# Mutating a minibinder against a Luedemannella hydrogenase maturation protease

The target is a hydrogenase maturation protease from Luedemannella.

Target sequence: MGGRVVIGVGNDLRRDDGVGPAVVDVLRSLSPVPPDLAGATLAVTDGEPTRLIDLWADADLAVVVNAVRSPTDPPGRRYELNLTEMAGTDAPPVSSHHVGFGDTVALAGTLDRLPRELVVLAVTGADFGFGSGLTKEVADCVVPIALRVREVLSGHD

Starting minibinder sequence: SLIEEFFDKVREKFSSGDLTRAEQFEIIKQGMREFNPEAAREIEEEDDEDENDDEREERIRREQREFLRKLLSLAQDYLARANQ

Here is the predicted structure of the unmutated complex.
């Protein structure tokens, strides 16, 4: 029996690549802990493949929050993807901020180390240069994404 | 190179018997620990002193991506030979 994990993926020293960690920070700040978060693990990682797989492999539900680049969409556009049904086929979201997340999912699938359910909440970023702090468009998504994480957790055991 | 030696070692371990997927993953995890991005950056910094911080970070990410894709290919090749 696995649990539920929320994983903020990204580097908060790279502007909008810090949105995942920022969402986790918001969830960690909630006091008292809301019932929908009780028992869930909250984690942050820079996305190194084997650490990400270790965080999610035994989970019944993993919710990943990250930033992506899009050649066509404005910053602050939000996406929600369920990758469980697509473990054997590529689903083409907007391009991940960098190569690695999609390759990590593929590696996990090859080694039978995917969670039972994986939900990815992505937001398009405006700025991935060196520096702390989110652009306004991405910062405005942090609370809505945190609320969506809680909704996803509530819909799952 | 260190990368080539790592993959030769992983191929040898994958060839040596029937591995569970958990055992394959443990081999890959050990390899990622032995592939030290800090050491790789130090080698590259000694070879390219004009590279700025942004260029260095992009190169390191590209190298990590290529490394991951090679790991994925190796795992897929093993499973194709082992047949499920």
């Amino acid at each position: 029996m696995g649990g539920r994990v929320v994983i903020g993926v990204g580097n908060d020293l790279r502007r909008d690549d810090g949105v995942g960690p920022a969402v986790v920070d918001v969830l960690r700040s909630l006091s008292p802990v809301p019932p929908d978060l009780a028992g869930a693990t909250l984690a942050v990682t820079d996305g190194e493949p084997t650490r990400l797989i270790d965080l999610w492999a035994d989970a019944d539900l993993a919710v990943v929050v990250n930033a992506v680049r899009s050649p066509t969409d404005p910053p602050g556009r939000r996406y929600e993807l369920n990758l469980t049904e697509m473990a054997g086929t590529d689903a083409p979201p907007v391009s991940s901020h960098h190569v690695g997340f999609g390759d990590t999912v593929a590696l996990a699938g090859t080694l039978d180390r995917l969670p039972r359910e994986l939900v990815v909440l992505a937001v398009t970023g405006a700025d991935f240069g060196f520096g702390s702090g989110l652009t306004k468009e991405v910062a405005d998504c942090v609370v809505p994404i945190a609320l969506r994480v809680r909704e996803v957790l509530s819909g799952h055991d | 190179s260190l990368i080539e030696e790592f993959f030769d070692k992983v191929r040898e371990k994958f060839s040596s018997g029937d591995l569970t997927r958990a055992e394959q993953f443990e081999i890959i995890k050990q390899g990622m620990r032995e592939f030290n991005p800090e050491a790789a950056r130090e080698i590259e910094e000694e070879d390219d002193e004009d590279e700025n911080d942004d260029e260095r970070e992009e190169r390191i990410r590209r190298e990590q991506r290529e490394f991951l894709r090679k790991l994925l290919s190796l795992a897929q090749d093993y499973l194709a030979r082992a047949n499920q």

Every structure and every effect on binding described here is computed, with nothing measured at the bench.

## Step 1: Lysine 29 to isoleucine

What happens when lysine 29, on the binder's second helix, becomes isoleucine? Predicted affinity falls. Lys29 rests against the target's Thr50 and Asp54 and forms a salt bridge with the aspartate. Isoleucine is shorter and uncharged, and the variant has no reliable modelled position on the target. The missing charge pair is a plausible cause, and lysine stays.

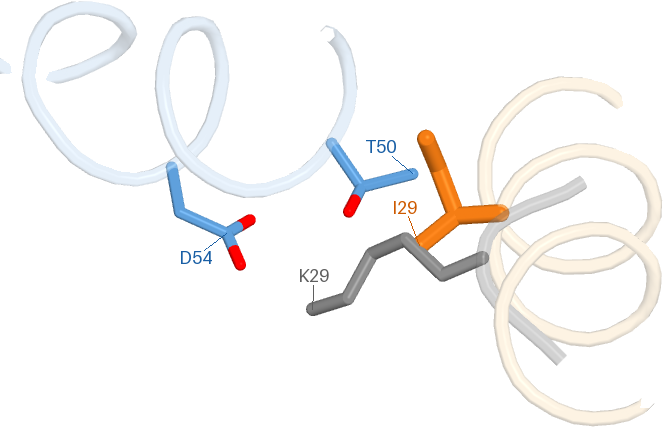
Lysine 29 (gray, the old side chain) to isoleucine (orange, the new one), with the target's Thr50 and Asp54 in blue. Dashes in these pictures mark polar contacts in a single prediction; the text counts only contacts that most of the models share.

## Step 2: Aspartate 54 to serine

The binder has its own aspartate 54, on the fourth helix: what does mutating it to serine do? The change is predicted to be tolerated, with binding about the same. The aspartate forms a salt bridge with the target's Arg14 and touches Phe130, whereas serine makes no lasting contact. The binder's Arg65 also leaves the target's Val99. These contacts seem to contribute little here, but with no gain the mutation is set aside.

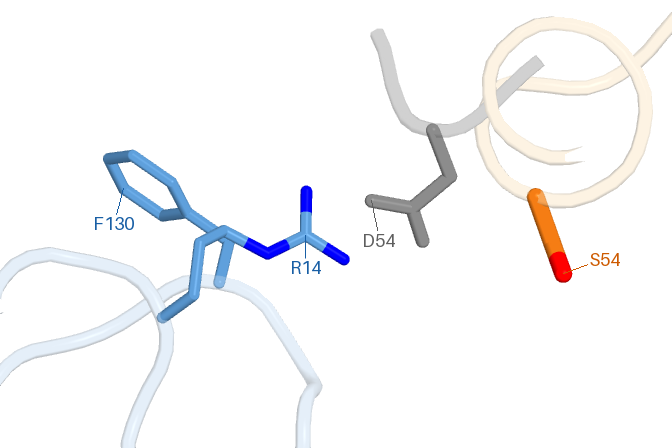
The binder's aspartate 54 to serine, beside the target's Arg14 and Phe130.

## Step 3: Leucine 68 to arginine

How does the fourth helix take a mutation of leucine 68 to arginine? Predicted binding is weaker. The binder's Leu68 lies against Pro49, Gly100 and Asp103 of the target. Arginine could in principle pair with that aspartate, but no trustworthy complex emerges. The spot probably prefers a nonpolar side chain, and leucine is retained.

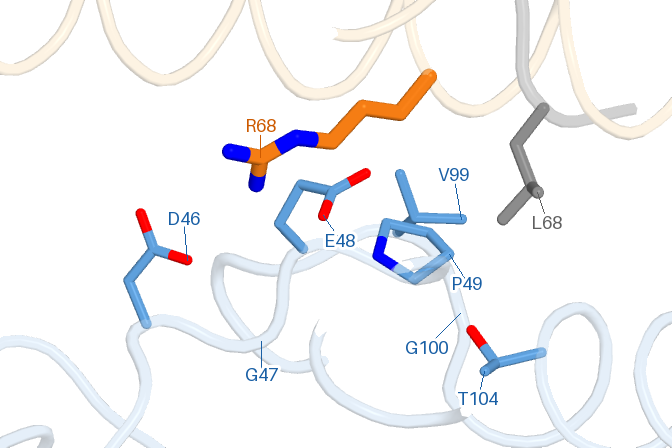
Leucine 68 to arginine, among target residues including Glu48, Pro49, Val99, Gly100 and Thr104.

## Step 4: Arginine 65 to methionine

What about arginine 65 to methionine, one turn earlier on that helix? This is expected to reduce affinity, so it is dropped. The binder's Arg65 leans on the target's Val99. Methionine would seem a natural partner for valine, yet the variant's placement is uncertain, and that contact does not explain the loss.

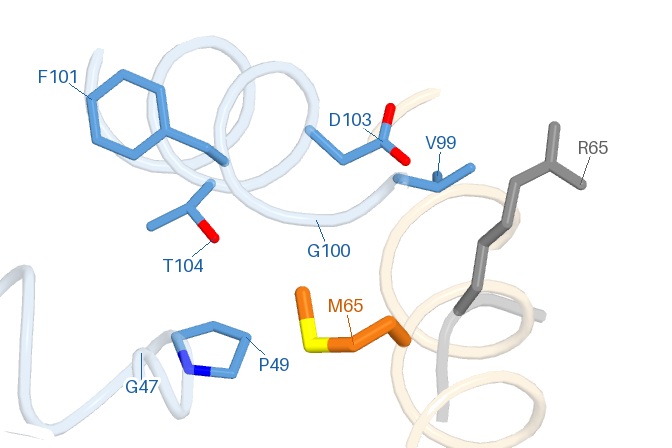
Arginine 65 to methionine, overlaid on the earlier design's pose near the target's Pro49, Val99, Phe101 and Asp103.

## Step 5: Glutamine 76 to tyrosine

Does mutating glutamine 76 to tyrosine, farther along the fourth helix, make a difference? It is predicted to diminish binding. The binder's Gln76 only grazes the target's Thr110, and with tyrosine the two proteins have no dependable arrangement. A bulky ring may be hard to accommodate at this edge. The starting sequence remains the best design so far.

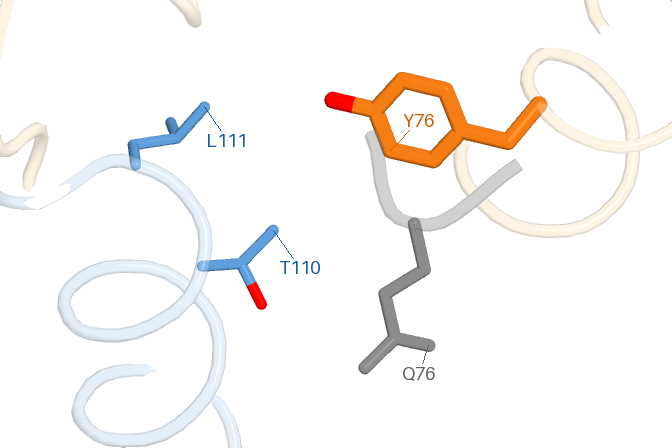
Glutamine 76 to tyrosine, overlaid on the earlier design's pose beside the target's Thr110 and Leu111.

## Step 6: Arginine 21 to lysine

What comes of changing arginine 21 to lysine on the second helix? Predicted affinity rises sharply. The binder's Arg21 sits against the target's Leu111 and Asp112. Lysine keeps both contacts and adds a salt bridge to Asp112. Since both side chains are positive, the likely difference is geometry: the shorter lysine may place its charge where the aspartate can meet it.

Elsewhere, the binder's Asp54 loses its salt bridge to the target's Arg14, and the binder's Arg61 comes close to another positively charged arginine. The gain comes despite these shifts, and the Lys21 variant becomes the best design so far.

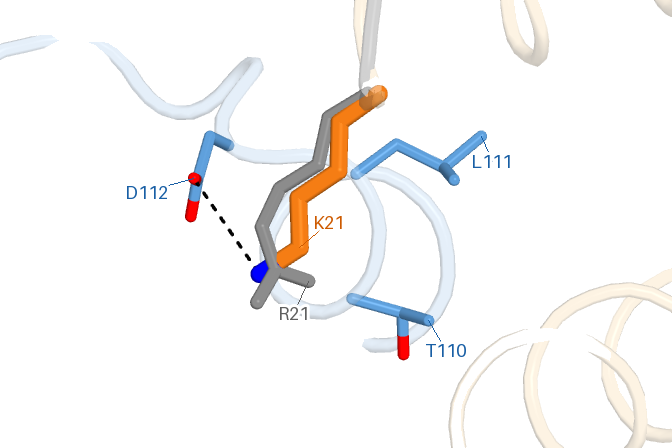
Arginine 21 to lysine, with the target's Thr110, Leu111 and Asp112.

## Step 7: Isoleucine 28 to leucine

With Lys21 in place, how does isoleucine 28 to leucine fare? It is predicted to be very damaging. Ile28, on the binder's second helix, only brushes the target's Thr50 and Leu111, yet the leucine variant cannot be placed with confidence. Such light contacts do not account for so large a loss, though the altered branching might disturb how the binder's helices fit together. Isoleucine stays.

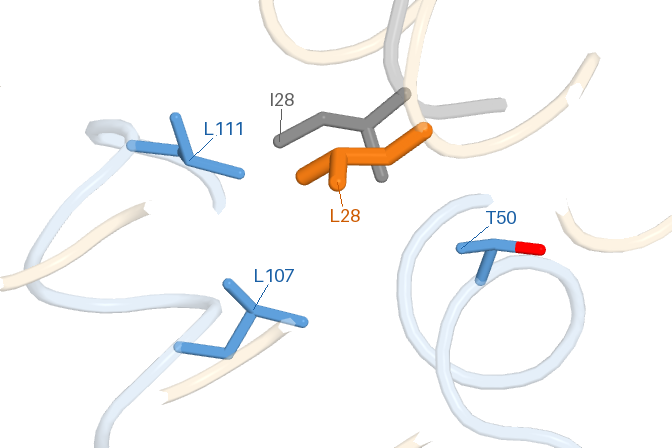
Isoleucine 28 to leucine, near the target's Thr50, Leu107 and Leu111.

## Step 8: Lysine 29 to leucine

What if the next binder residue, lysine 29, is mutated to leucine? Predicted binding is far weaker, and the mutation is discarded. Leucine has carbon atoms to offer the target's Thr50, but nothing to replace lysine's salt bridge with the target's Asp54. As with isoleucine here, the modelled complex is unreliable.

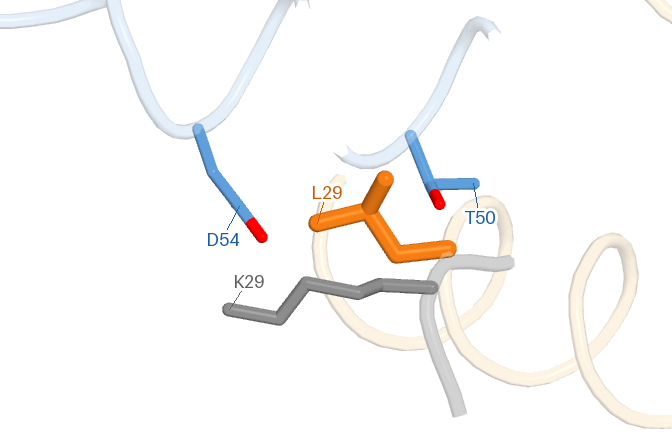
Lysine 29 to leucine, facing the target's Thr50 and Asp54.

## Step 9: Glutamine 76 to arginine

How does the binder respond to a mutation of glutamine 76 to arginine? Predicted affinity falls. Where glutamine skims the target's Thr110, arginine skims Ala106 and Thr110, neither of which offers an opposite charge. The binder's Asp54 regains its salt bridge with the target's Arg14, and the binder's Arg61 moves away from the arginine it approached in step 6. Those shifts look favorable, so the contacts leave the decline unexplained. Glutamine is kept.

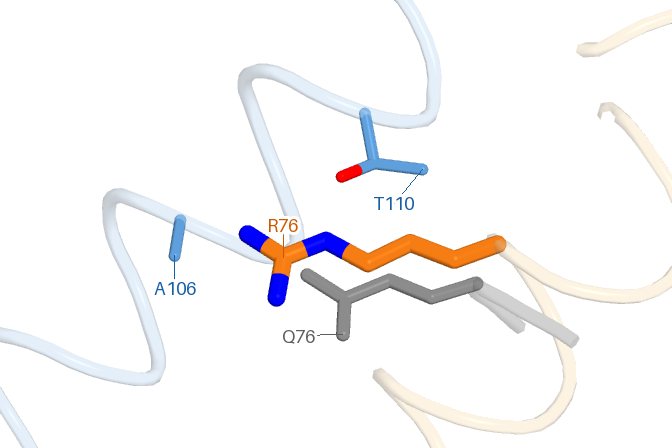
Glutamine 76 to arginine, alongside the target's Ala106 and Thr110.

## Step 10: Glutamine 24 to glutamate

What is the effect of glutamine 24 to glutamate on the second helix? It is expected to reduce affinity greatly. The binder's Gln24 rests on the target's Leu111, while the glutamate variant finds no convincing way to dock. The two side chains have nearly the same shape, which points to the cost of putting a negative charge against a hydrophobic residue. Gln24 remains.

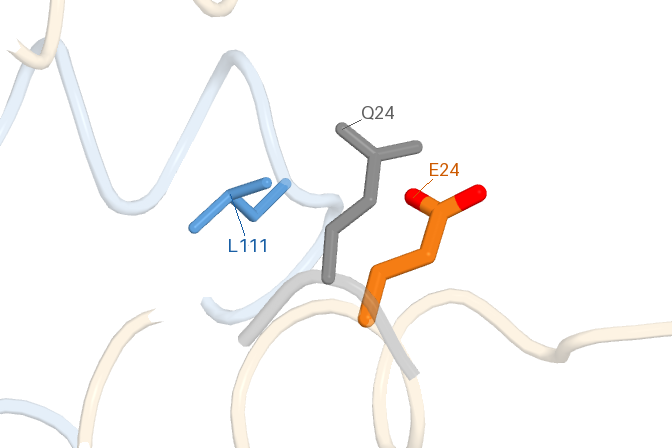
Glutamine 24 to glutamate, next to the target's Leu111.

## Step 11: Lysine 29 to valine

Where does mutating the binder's lysine 29 to valine lead? Predicted affinity falls steeply, so lysine stays again. Valine has neither the reach nor the charge that lysine brings to the target's Thr50 and Asp54, and the binder's position becomes uncertain. Isoleucine, leucine and valine all lose ground here, which suggests that the salt bridge matters.

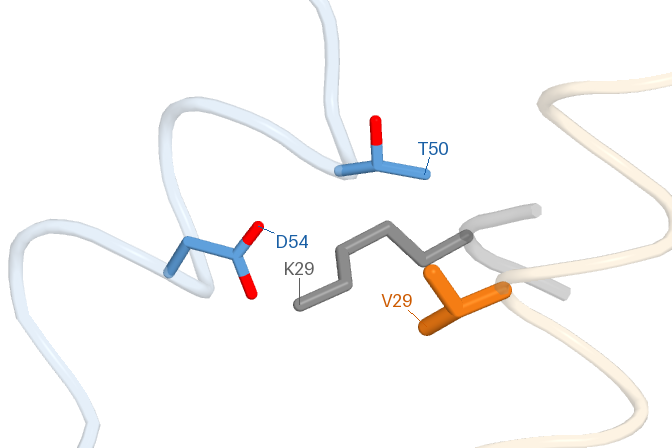
Lysine 29 to valine, with the target's Thr50 and Asp54.

## Step 12: Methionine 32 to asparagine

And methionine 32 to asparagine, a turn farther along the second helix? This is predicted to diminish binding severely and is not carried forward. In the best design so far, Met32 lies against the target's Glu48. Asparagine yields no credible complex, perhaps because a short polar side chain cannot cover the surface that a long, flexible methionine does.

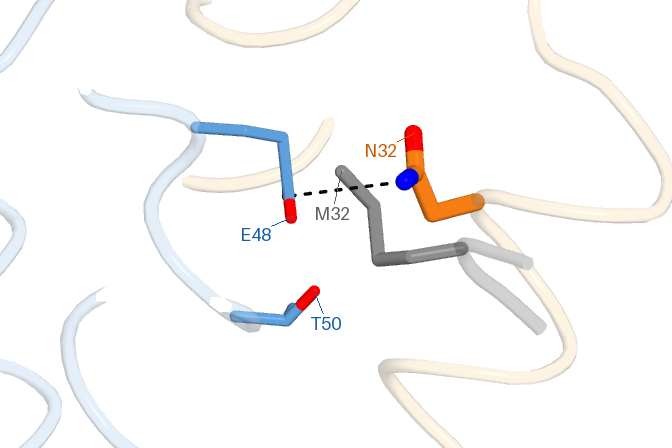
Methionine 32 to asparagine, by the target's Glu48 and Thr50.

## Step 13: Leucine 72 to methionine

Back on the fourth helix, what does leucine 72 to methionine do? Predicted binding is much weaker. The binder's Leu72 nestles against the target's Ala106 and Leu107, and with methionine the docking becomes doubtful. Both residues are hydrophobic, so leucine's compact, branched shape may be what suits this patch. The mutation is dropped.

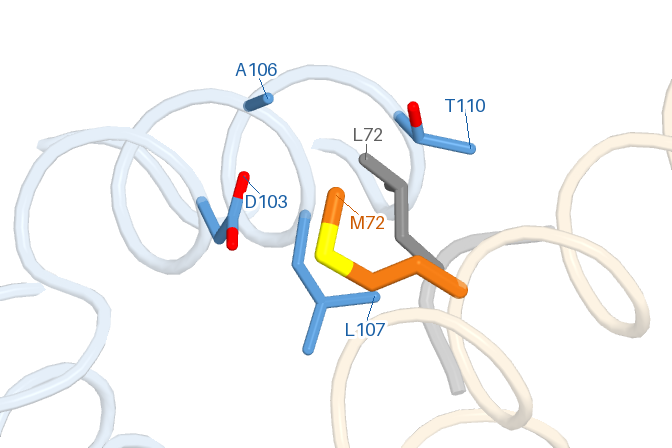
Leucine 72 to methionine, with the target's Asp103, Ala106, Leu107 and Thr110.

## Step 14: Leucine 72 to tyrosine

How does leucine 72 to tyrosine compare with the best design so far? It is predicted to be highly damaging. Leucine's fit against the target's Ala106 and Leu107 gives way to a complex too uncertain to interpret. The ring may be too large for the space, again suggesting a need for a particular shape. The binder keeps Leu72.

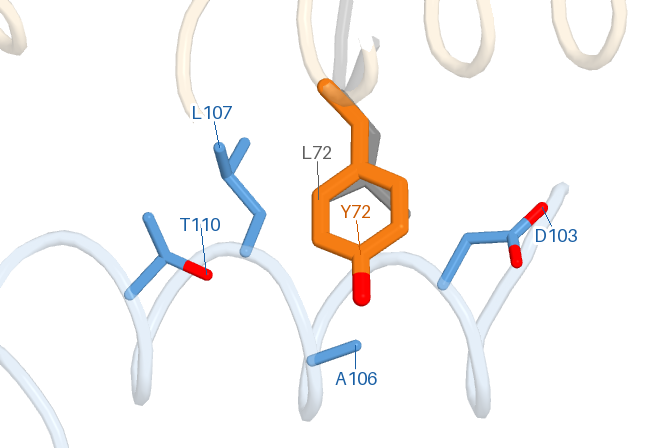
Leucine 72 to tyrosine, opposite the target's Asp103, Ala106, Leu107 and Thr110.

## Step 15: Arginine 69 to isoleucine

What follows from mutating arginine 69 to isoleucine on the same helix? Predicted affinity falls a long way. The binder's Arg69 presses against the target's Asp103 and forms a salt bridge with it, while isoleucine hardly reaches it. The binder's Asp54 gains contact with the target's Phe130, and the binder's Arg61 loses a like-charged neighbor, but these apparently cannot make up for the lost pairing. Arginine stays.

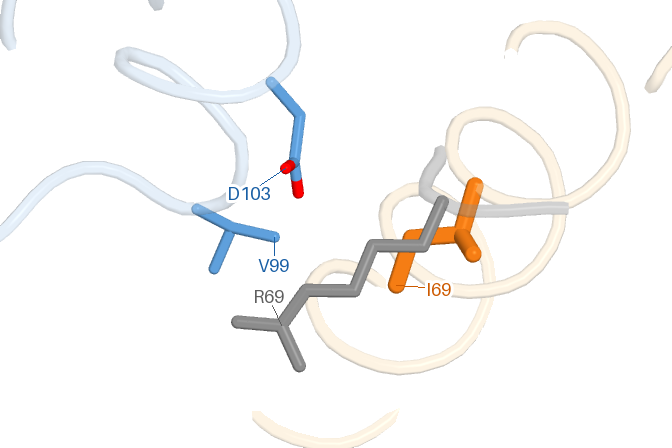
Arginine 69 to isoleucine, near the target's Val99 and Asp103.

## Step 16: Leucine 68 to phenylalanine

What happens when the binder's leucine 68 is mutated to phenylalanine? The change is predicted to boost binding greatly, and it is kept. In the best design so far, Leu68 touches the target's Pro49, Asp103 and Thr104. Phenylalanine holds on to these and also reaches Val99 and Leu107. Its broad nonpolar ring probably fills this site more fully, without the charge that arginine brought in step 3.

Other contacts shift too. The binder's Ile28 settles against the target's Leu107, its Asp54 again pairs with the target's Arg14, and its Arg61 forms a hydrogen bond to the target's His97 while losing a like-charged neighbor. The binder's Lys29 lies less closely against the target's Asp54 but keeps the salt bridge.

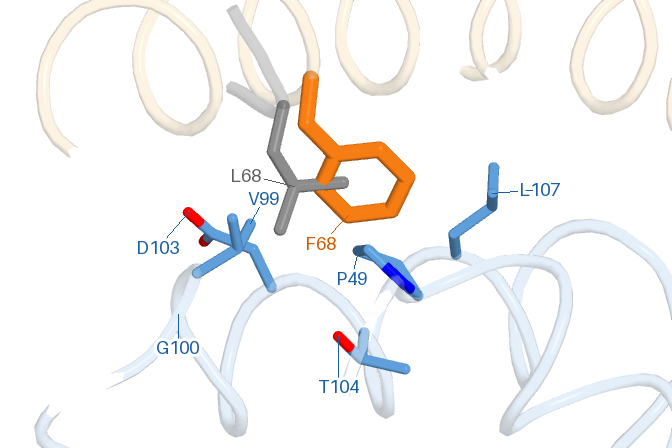
Leucine 68 to phenylalanine, among the target's Pro49, Val99, Gly100, Asp103, Thr104 and Leu107.

## The final design

The best design overall carries two mutations, arginine 21 to lysine and leucine 68 to phenylalanine. Its predicted binding is far stronger than that of the starting design, and its interface is modelled with confidence.

Final sequence: SLIEEFFDKVREKFSSGDLTKAEQFEIIKQGMREFNPEAAREIEEEDDEDENDDEREERIRREQREFFRKLLSLAQDYLARANQ

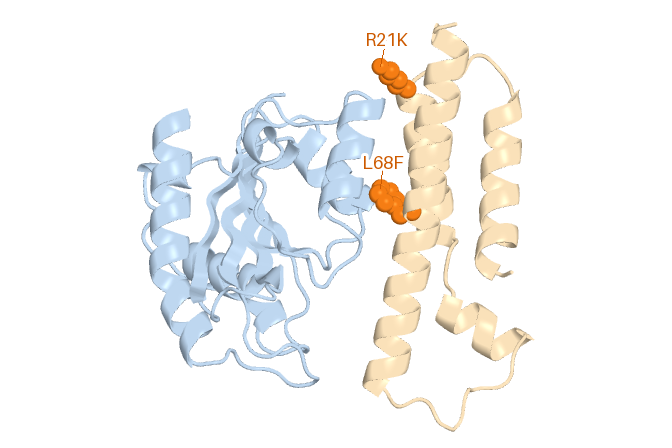
The whole final complex, with the target in pale blue, the binder in pale orange, and the binder's Lys21 and Phe68 as orange spheres.

## What this target wants from a binder

The predictions favor a closely fitted nonpolar center, built from the binder's second and fourth helices. Phenylalanine at position 68 spans the target's Pro49, Val99 and Leu107, and leucine at 72 suits Ala106 and Leu107. The binder's Ile28, Met32 and neutral Gln24 are each preferred to the one alternative tried. Its Phe25 and Leu79 also contact the target, though neither is tested by mutation.

Around that center, the predictions favor positive side chains that reach the target's aspartates: Lys21 for Asp112, Lys29 for Asp54 and Arg69 for Asp103. The binder's Arg65 is preferred to methionine for unclear reasons, while its own Asp54 looks dispensable, at least in the starting design.

The changes to avoid, by these predictions, are aliphatic replacements at binder positions 29 and 69, glutamate at 24, arginine at 68, and tyrosine or arginine at the peripheral position 76. Even conservative mutations deserve individual attention: lysine at 21 is expected to enhance affinity greatly, while leucine at 28 and methionine at 72 are expected to reduce it sharply.